# Fitting a minibinder to a nucleotidyl transferase domain

Binding a surface that mixes greasy and charged side chains poses a chemical problem: the greasy ones are best hidden from water, while the charges need either water or a partner. This site, on a polymerase nucleotidyl transferase domain-containing protein from Hyphomicrobiales, has both kinds.

Target sequence: MRRLAEKQRAQVPVEIQPLIDAIKVRLNPESIWLFGSRARGDNRPDSDWDILVALPDDAKPELLDPLVAWTIKNEIGIPATILSTTSSDLAASWNSKNTIAYDVARGGRRLDV

Starting 63-residue minibinder: MSKEELRKEIIRLIKKVKDPKSKLMLRDLLSEQIKMSEDNPYMMDYHIKFLKSILKYAKEILQ

Modelled complex:
Amino acid sequence: MRRLAEKQRAQVPVEIQPLIDAIKVRLNPESIWLFGSRARGDNRPDSDWDILVALPDDAKPELLDPLVAWTIKNEIGIPATILSTTSSDLAASWNSKNTIAYDVARGGRRLDV
Amino acid sequence: MSKEELRKEIIRLIKKVKDPKSKLMLRDLLSEQIKMSEDNPYMMDYHIKFLKSILKYAKEILQ
Repeated sequence: MRRLAEKQRAQVPVEIQPLIDAIKVRLNPESIWLFGSRARGDNRPDSDWDILVALPDDAKPELLDPLVAWTIKNEIGIPATILSTTSSDLAASWNSKNTIAYDVARGGRRLDV
Repeated sequence: MSKEELRKEIIRLIKKVKDPKSKLMLRDLLSEQIKMSEDNPYMMDYHIKFLKSILKYAKEILQ
């Protein structure tokens, strides 16, 4: 089973660089992951960008509010789905079927941030 | 409250919102939560948390 640390980091796609920059400033994450069809390369041109953000385990609880993640993408205006979790929760779910972490482990890309 | 109970309450409040911008924004938020829930059924606590945030926001708009 692959660990979080074993994923190679990928360049941030230019199209979403403003969104990734805003995520870094607002959430101070430990890792940012692209997953879904855009990570696999089987997306349509109009597919949303599926992004998982792993925050430090000691991050302020309000930063994990899904409305915060939604506000960031809405302000930037990029069609994206942003899910926030902690690094511990991501690691705990990495090998559990029927989780986003499982999809990230199988076809996701850790972004170079 | 369950996801369905929260969604029903949010829909009820959206019907009361008079400002078209606020009404559209609340509908977009709810639609995004529904899409996330369909795409990721396993993160129940996250979806409940998102719905509770939307509900709180709808109540603030109606104040």

The binder's second and third helices face the target's largely nonpolar P66, L67, W70, L83 and I100, along with its charged D48, D65 and K73. All structures and effects on binding here are computed, not measured. Each mutant carries one swap in the binder and is compared with the template, the best design so far.

## 1. L29Q

Binder L29, in helix 2, rests against target L67 and W70. What happens when polar glutamine takes its place?

Prediction: The swap is predicted to be strongly beneficial, and this mutant becomes the template. Q29 keeps both contacts, while binder K49 gains a hydrogen bond to the target's L64 backbone and binder F50 reaches target L67. Leucine's particular shape may have kept the helices from settling.

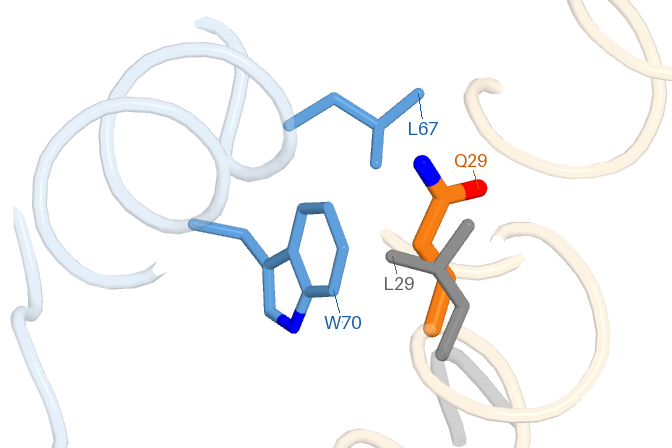
L29Q beside target L67 and W70, with the old side chain gray, the new one orange and target residues blue. Here and below, any dashes link polar atoms that lie close in one sampled model; the text counts only contacts that most of the models share.

## 2. S53R

In helix 3, binder S53 hydrogen-bonds to target D65 and touches L67. How does a long, positive arginine fare beside that aspartate?

Prediction: Predicted binding is greatly reduced. The mutant has no reliable placement on the target, perhaps because arginine cannot fit where serine does.

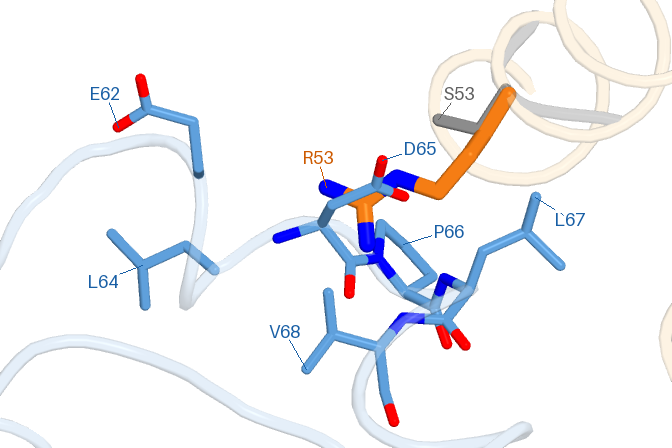
S53R overlaid on the template's pose, near target D65, P66 and L67.

## 3. M43V

From the loop between these helices, binder M43 contacts target L83 and I100. Does shortening it to valine matter?

Prediction: The swap is predicted to be neutral, so the template keeps methionine. V43 touches only I100, suggesting that this position's contact with L83 adds little.

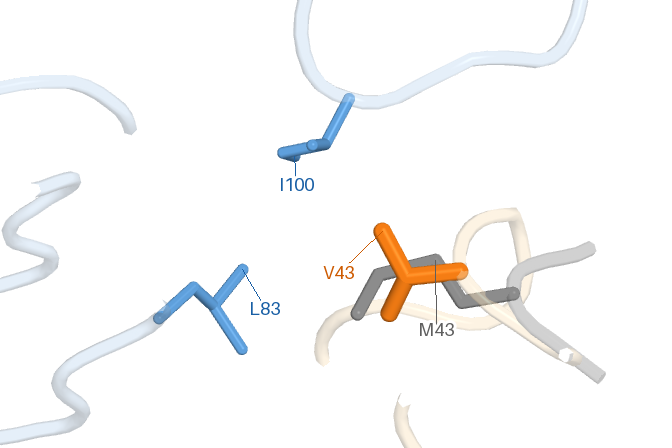
M43V with target L83 and I100.

## 4. K35Y

Binder K35, in helix 2, forms a salt bridge with target D48. What comes of trading its charge for a tyrosine ring?

Prediction: This mutant is inferior by the score and is set aside. Y35 only grazes D48, so it probably gives up the charge pairing without useful packing in return.

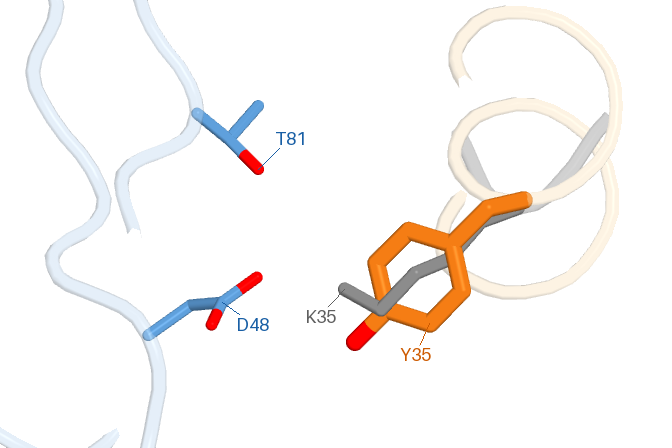
K35Y near target D48 and T81.

## 5. S53N

Binder S53 meets target D65 and L67 with a small polar side chain. How does asparagine, also able to hydrogen-bond, compare?

Prediction: The swap is predicted to be strongly deleterious, and serine stays. No dependable bound arrangement emerges. Taken with arginine, this suggests a tight space in which polarity alone is not enough.

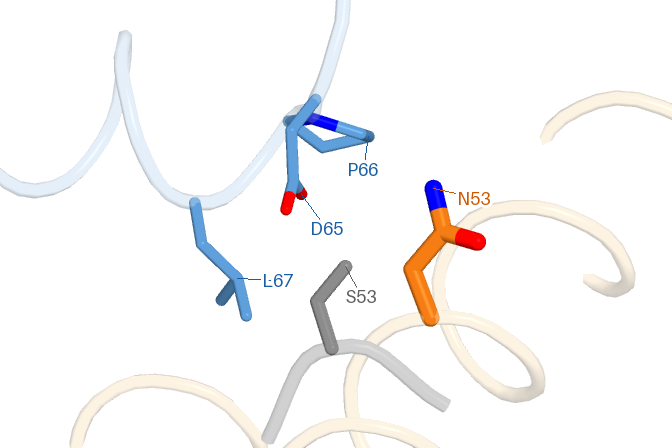
S53N alongside target D65, P66 and L67.

## 6. Y46N

Binder Y46, in helix 3, lies against target P66 and L83. What is the effect of a smaller, polar asparagine?

Prediction: Predicted binding is sharply reduced, and tyrosine is retained. The binder's position becomes uncertain. Asparagine likely lacks the reach and nonpolar surface to span those two target residues.

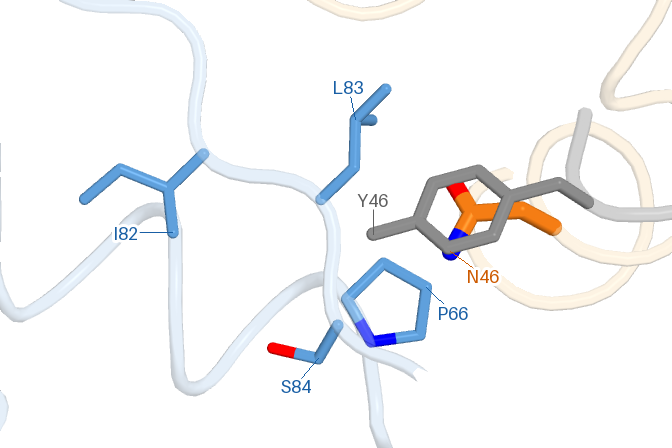
Y46N with target P66, I82, L83 and S84.

## 7. F50Q

One helical turn along, binder F50 nestles among target P66, L67 and W70. What does glutamine do here?

Prediction: The mutant is far inferior by the score. It cannot be placed with confidence, plausibly because a flexible amide is a poor substitute for a broad ring in this hydrophobic cluster.

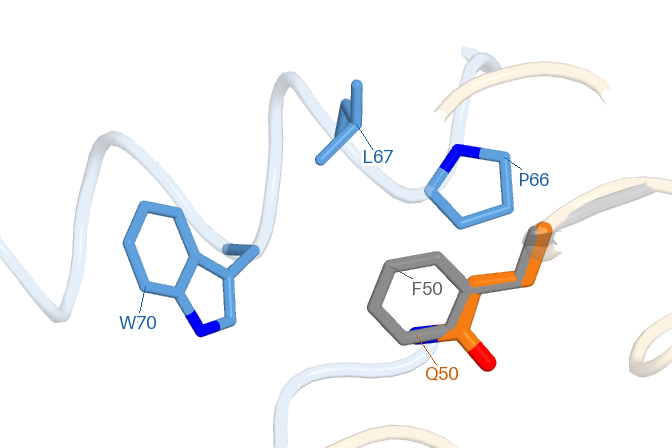
F50Q superimposed on the template's pose, with target P66, L67 and W70.

## 8. K49E

Binder K49, in helix 3, donates a hydrogen bond to the backbone of target L64 and leans on P66. What follows from reversing its charge?

Prediction: Predicted binding is reduced, so lysine remains. E49 loses the hydrogen bond and scarcely reaches P66. Glutamate is shorter and cannot donate to a backbone carbonyl, which probably explains the cost.

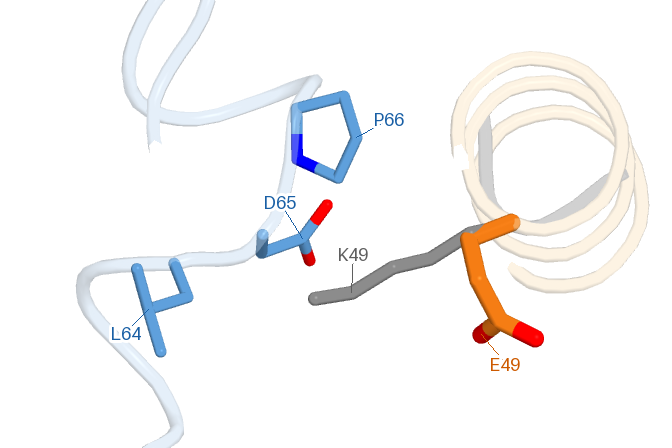
K49E beside target L64, D65 and P66.

## 9. F50R

Binder F50 presents a flat ring to target P66, L67 and W70. How does arginine, with its flat but charged tip, compare?

Prediction: This swap is predicted to be highly deleterious and is not kept. The binder adopts a different pose, in which R50 merely brushes target L83. Burying a charge in the original cluster is presumably too costly.

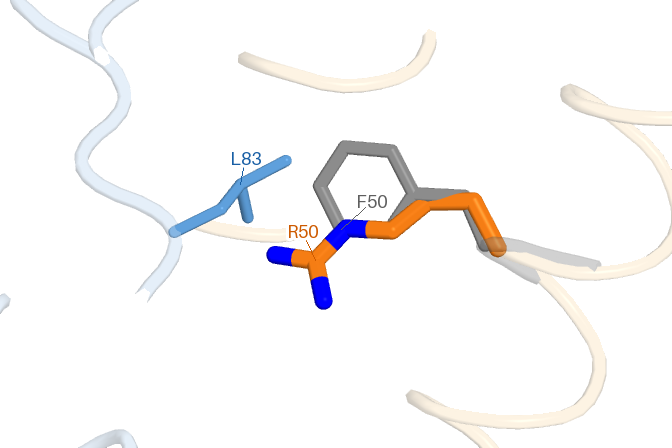
F50R near target L83, with the template binder laid onto the mutant's pose.

## 10. D39K

Binder D39, in helix 2, has no consistent contact with the target. Does turning it into lysine make a difference?

Prediction: Predicted binding is improved, and D39K joins the template. K39 forms a salt bridge with target D50. The longer, positive side chain appears to exploit an acidic spot that aspartate could only repel.

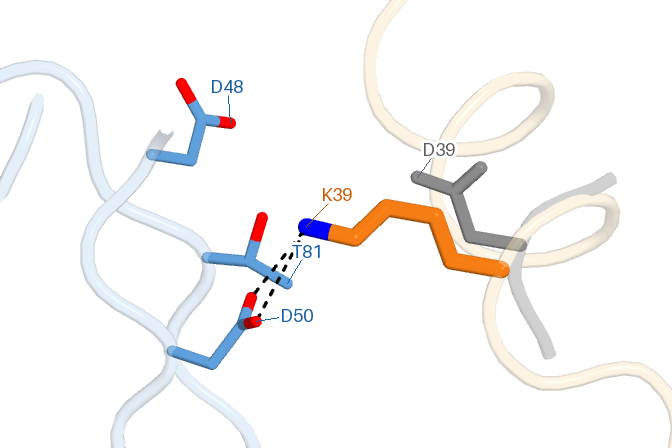
D39K with target D48, D50 and T81.

## 11. M36R

Binder M36, in helix 2, covers T81 and L83 on a target strand. What happens with arginine, another long, flexible residue?

Prediction: By the score, the mutant is far inferior, and methionine stays. R36 keeps T81 but loses L83, and binder Y46 loses its hydrogen bond to the target's S84 backbone. The charged tip may suit leucine poorly and unsettle neighboring contacts.

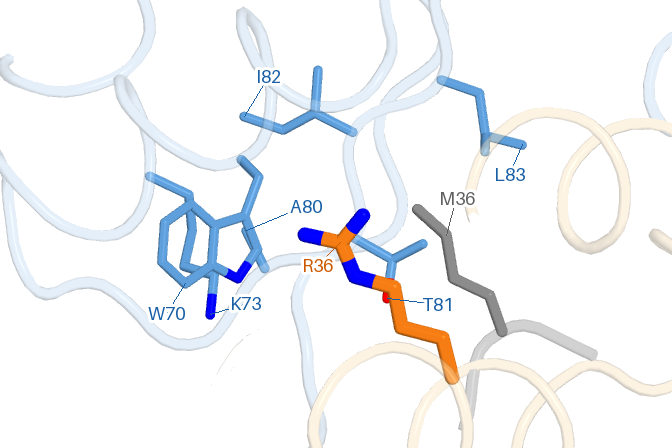
M36R among target W70, K73, T81 and L83.

## 12. F50I

Binder F50 has nonpolar partners in target P66, L67 and W70. How does isoleucine, itself hydrophobic, serve them?

Prediction: Predicted binding is greatly reduced, leaving the template as it is. No trustworthy pose is found. Isoleucine is shorter and branches near the backbone, so it may fill the ring's space poorly.

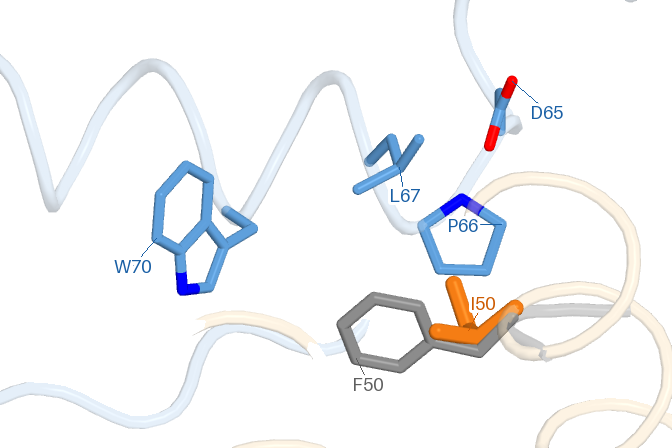
F50I placed on the template's pose, beside target D65, P66, L67 and W70.

## 13. F50M

Methionine is nonpolar, unbranched and pliable. What if it replaces binder F50 against target P66, L67 and W70?

Prediction: The swap is predicted to be strongly deleterious, and phenylalanine remains. M50 touches the same target residues, so the contacts alone do not explain the loss. Across the swaps at this position, the likeliest requirement is a rigid aromatic ring.

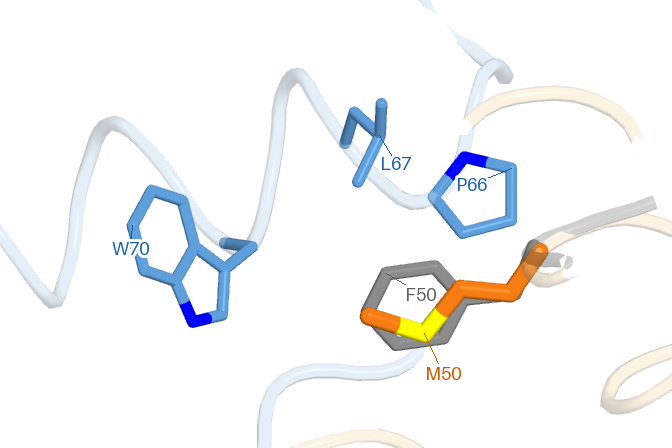
F50M with target P66, L67 and W70.

## 14. Q29V

Binder Q29 sits against target L67 and W70. What does a compact, nonpolar valine change?

Prediction: Predicted binding is essentially unchanged, and the template keeps glutamine. V29 touches only W70, but binder Y57 now reaches target L67 and binder E32 hydrogen-bonds to target W70, possibly compensating. Since valine matches glutamine, leucine's drawback seems to be shape rather than greasiness.

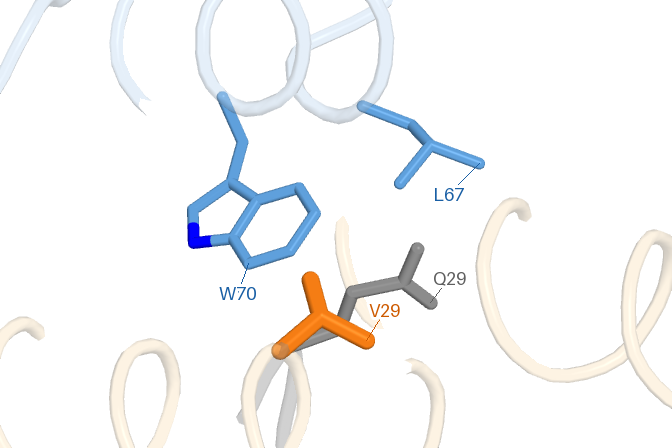
Q29V next to target L67 and W70.

## 15. N40F

Binder N40, in the loop after helix 2, touches target I100. What results from putting a bulky phenylalanine there?

Prediction: The mutant is superior by the score and becomes the template. F40 retains I100 and also contacts target F35, T81 and L83. The ring probably buries nonpolar surface that asparagine leaves uncovered.

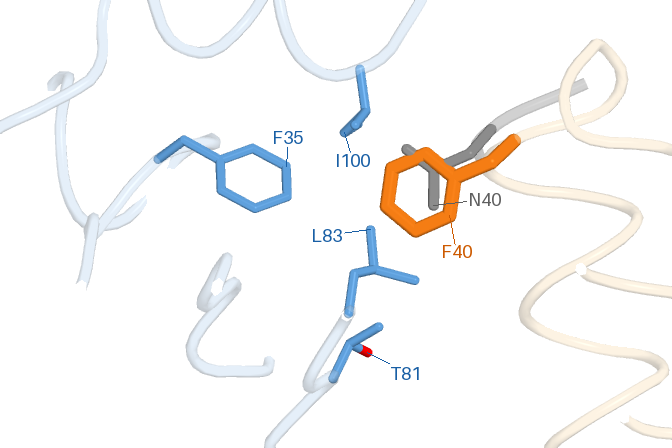
N40F with target F35, T81, L83 and I100.

## 16. E32D

Binder E32, in helix 2, rests on target W70 and forms a salt bridge with K73, while lying near the target's negative D48. What does shortening it by one carbon do?

Prediction: The swap is predicted to be beneficial and is carried forward. D32 keeps the packing and the K73 bridge and adds a hydrogen bond to W70, which binder D28 now also touches. Binder K35 loses its bridge to target D48, and binder F40 its contact with target T81. A closer fit around W70 and less repulsion from D48 may outweigh those losses.

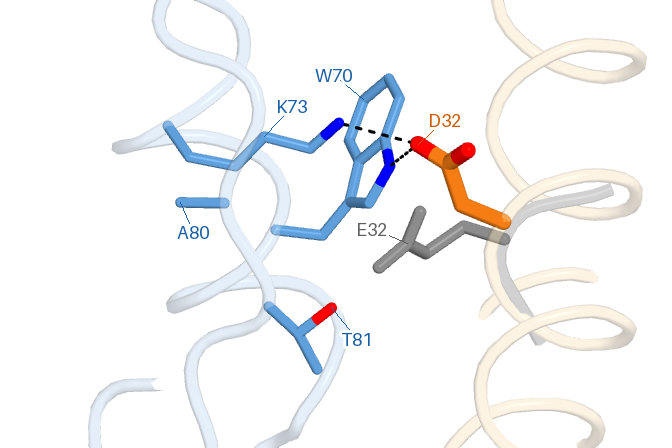
E32D near target W70, K73, A80 and T81.

## What this target wants from a binder

The best design overall is L29Q/E32D/D39K/N40F, far superior to the start by the score and with a confidently predicted interface.

Final sequence: MSKEELRKEIIRLIKKVKDPKSKLMLRDQLSDQIKMSEKFPYMMDYHIKFLKSILKYAKEILQ

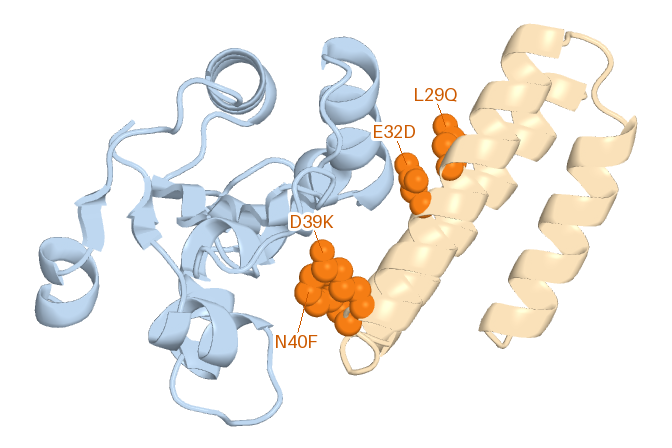
The final complex, with the target pale blue, the binder pale orange and side chains that differ from the start as orange spheres.

The predictions favor a nonpolar core with specific shapes: binder F50 against target P66, L67 and W70, binder Y46 across target P66 and L83, and binder M36 over target T81 and L83. Phenylalanine at binder position 40 extends this core to target F35 and I100. Beside it, position 53 is best left as a small serine that hydrogen-bonds to target D65.

Around the core, the predictions favor a short acid at binder position 32 for target W70 and K73, lysine at 39 for target D50, and lysine at 49 near target P66. Lysine also outranks tyrosine at 35, although its salt bridge is absent from the final model. Binder position 29 takes glutamine or valine in preference to leucine, and 43 accepts methionine or valine.

The changes to avoid in the binder are those with the largest predicted costs: enlarging S53, putting arginine at 36, or removing the ring at 46 or 50. At position 50, even hydrophobic isoleucine and methionine fall far short.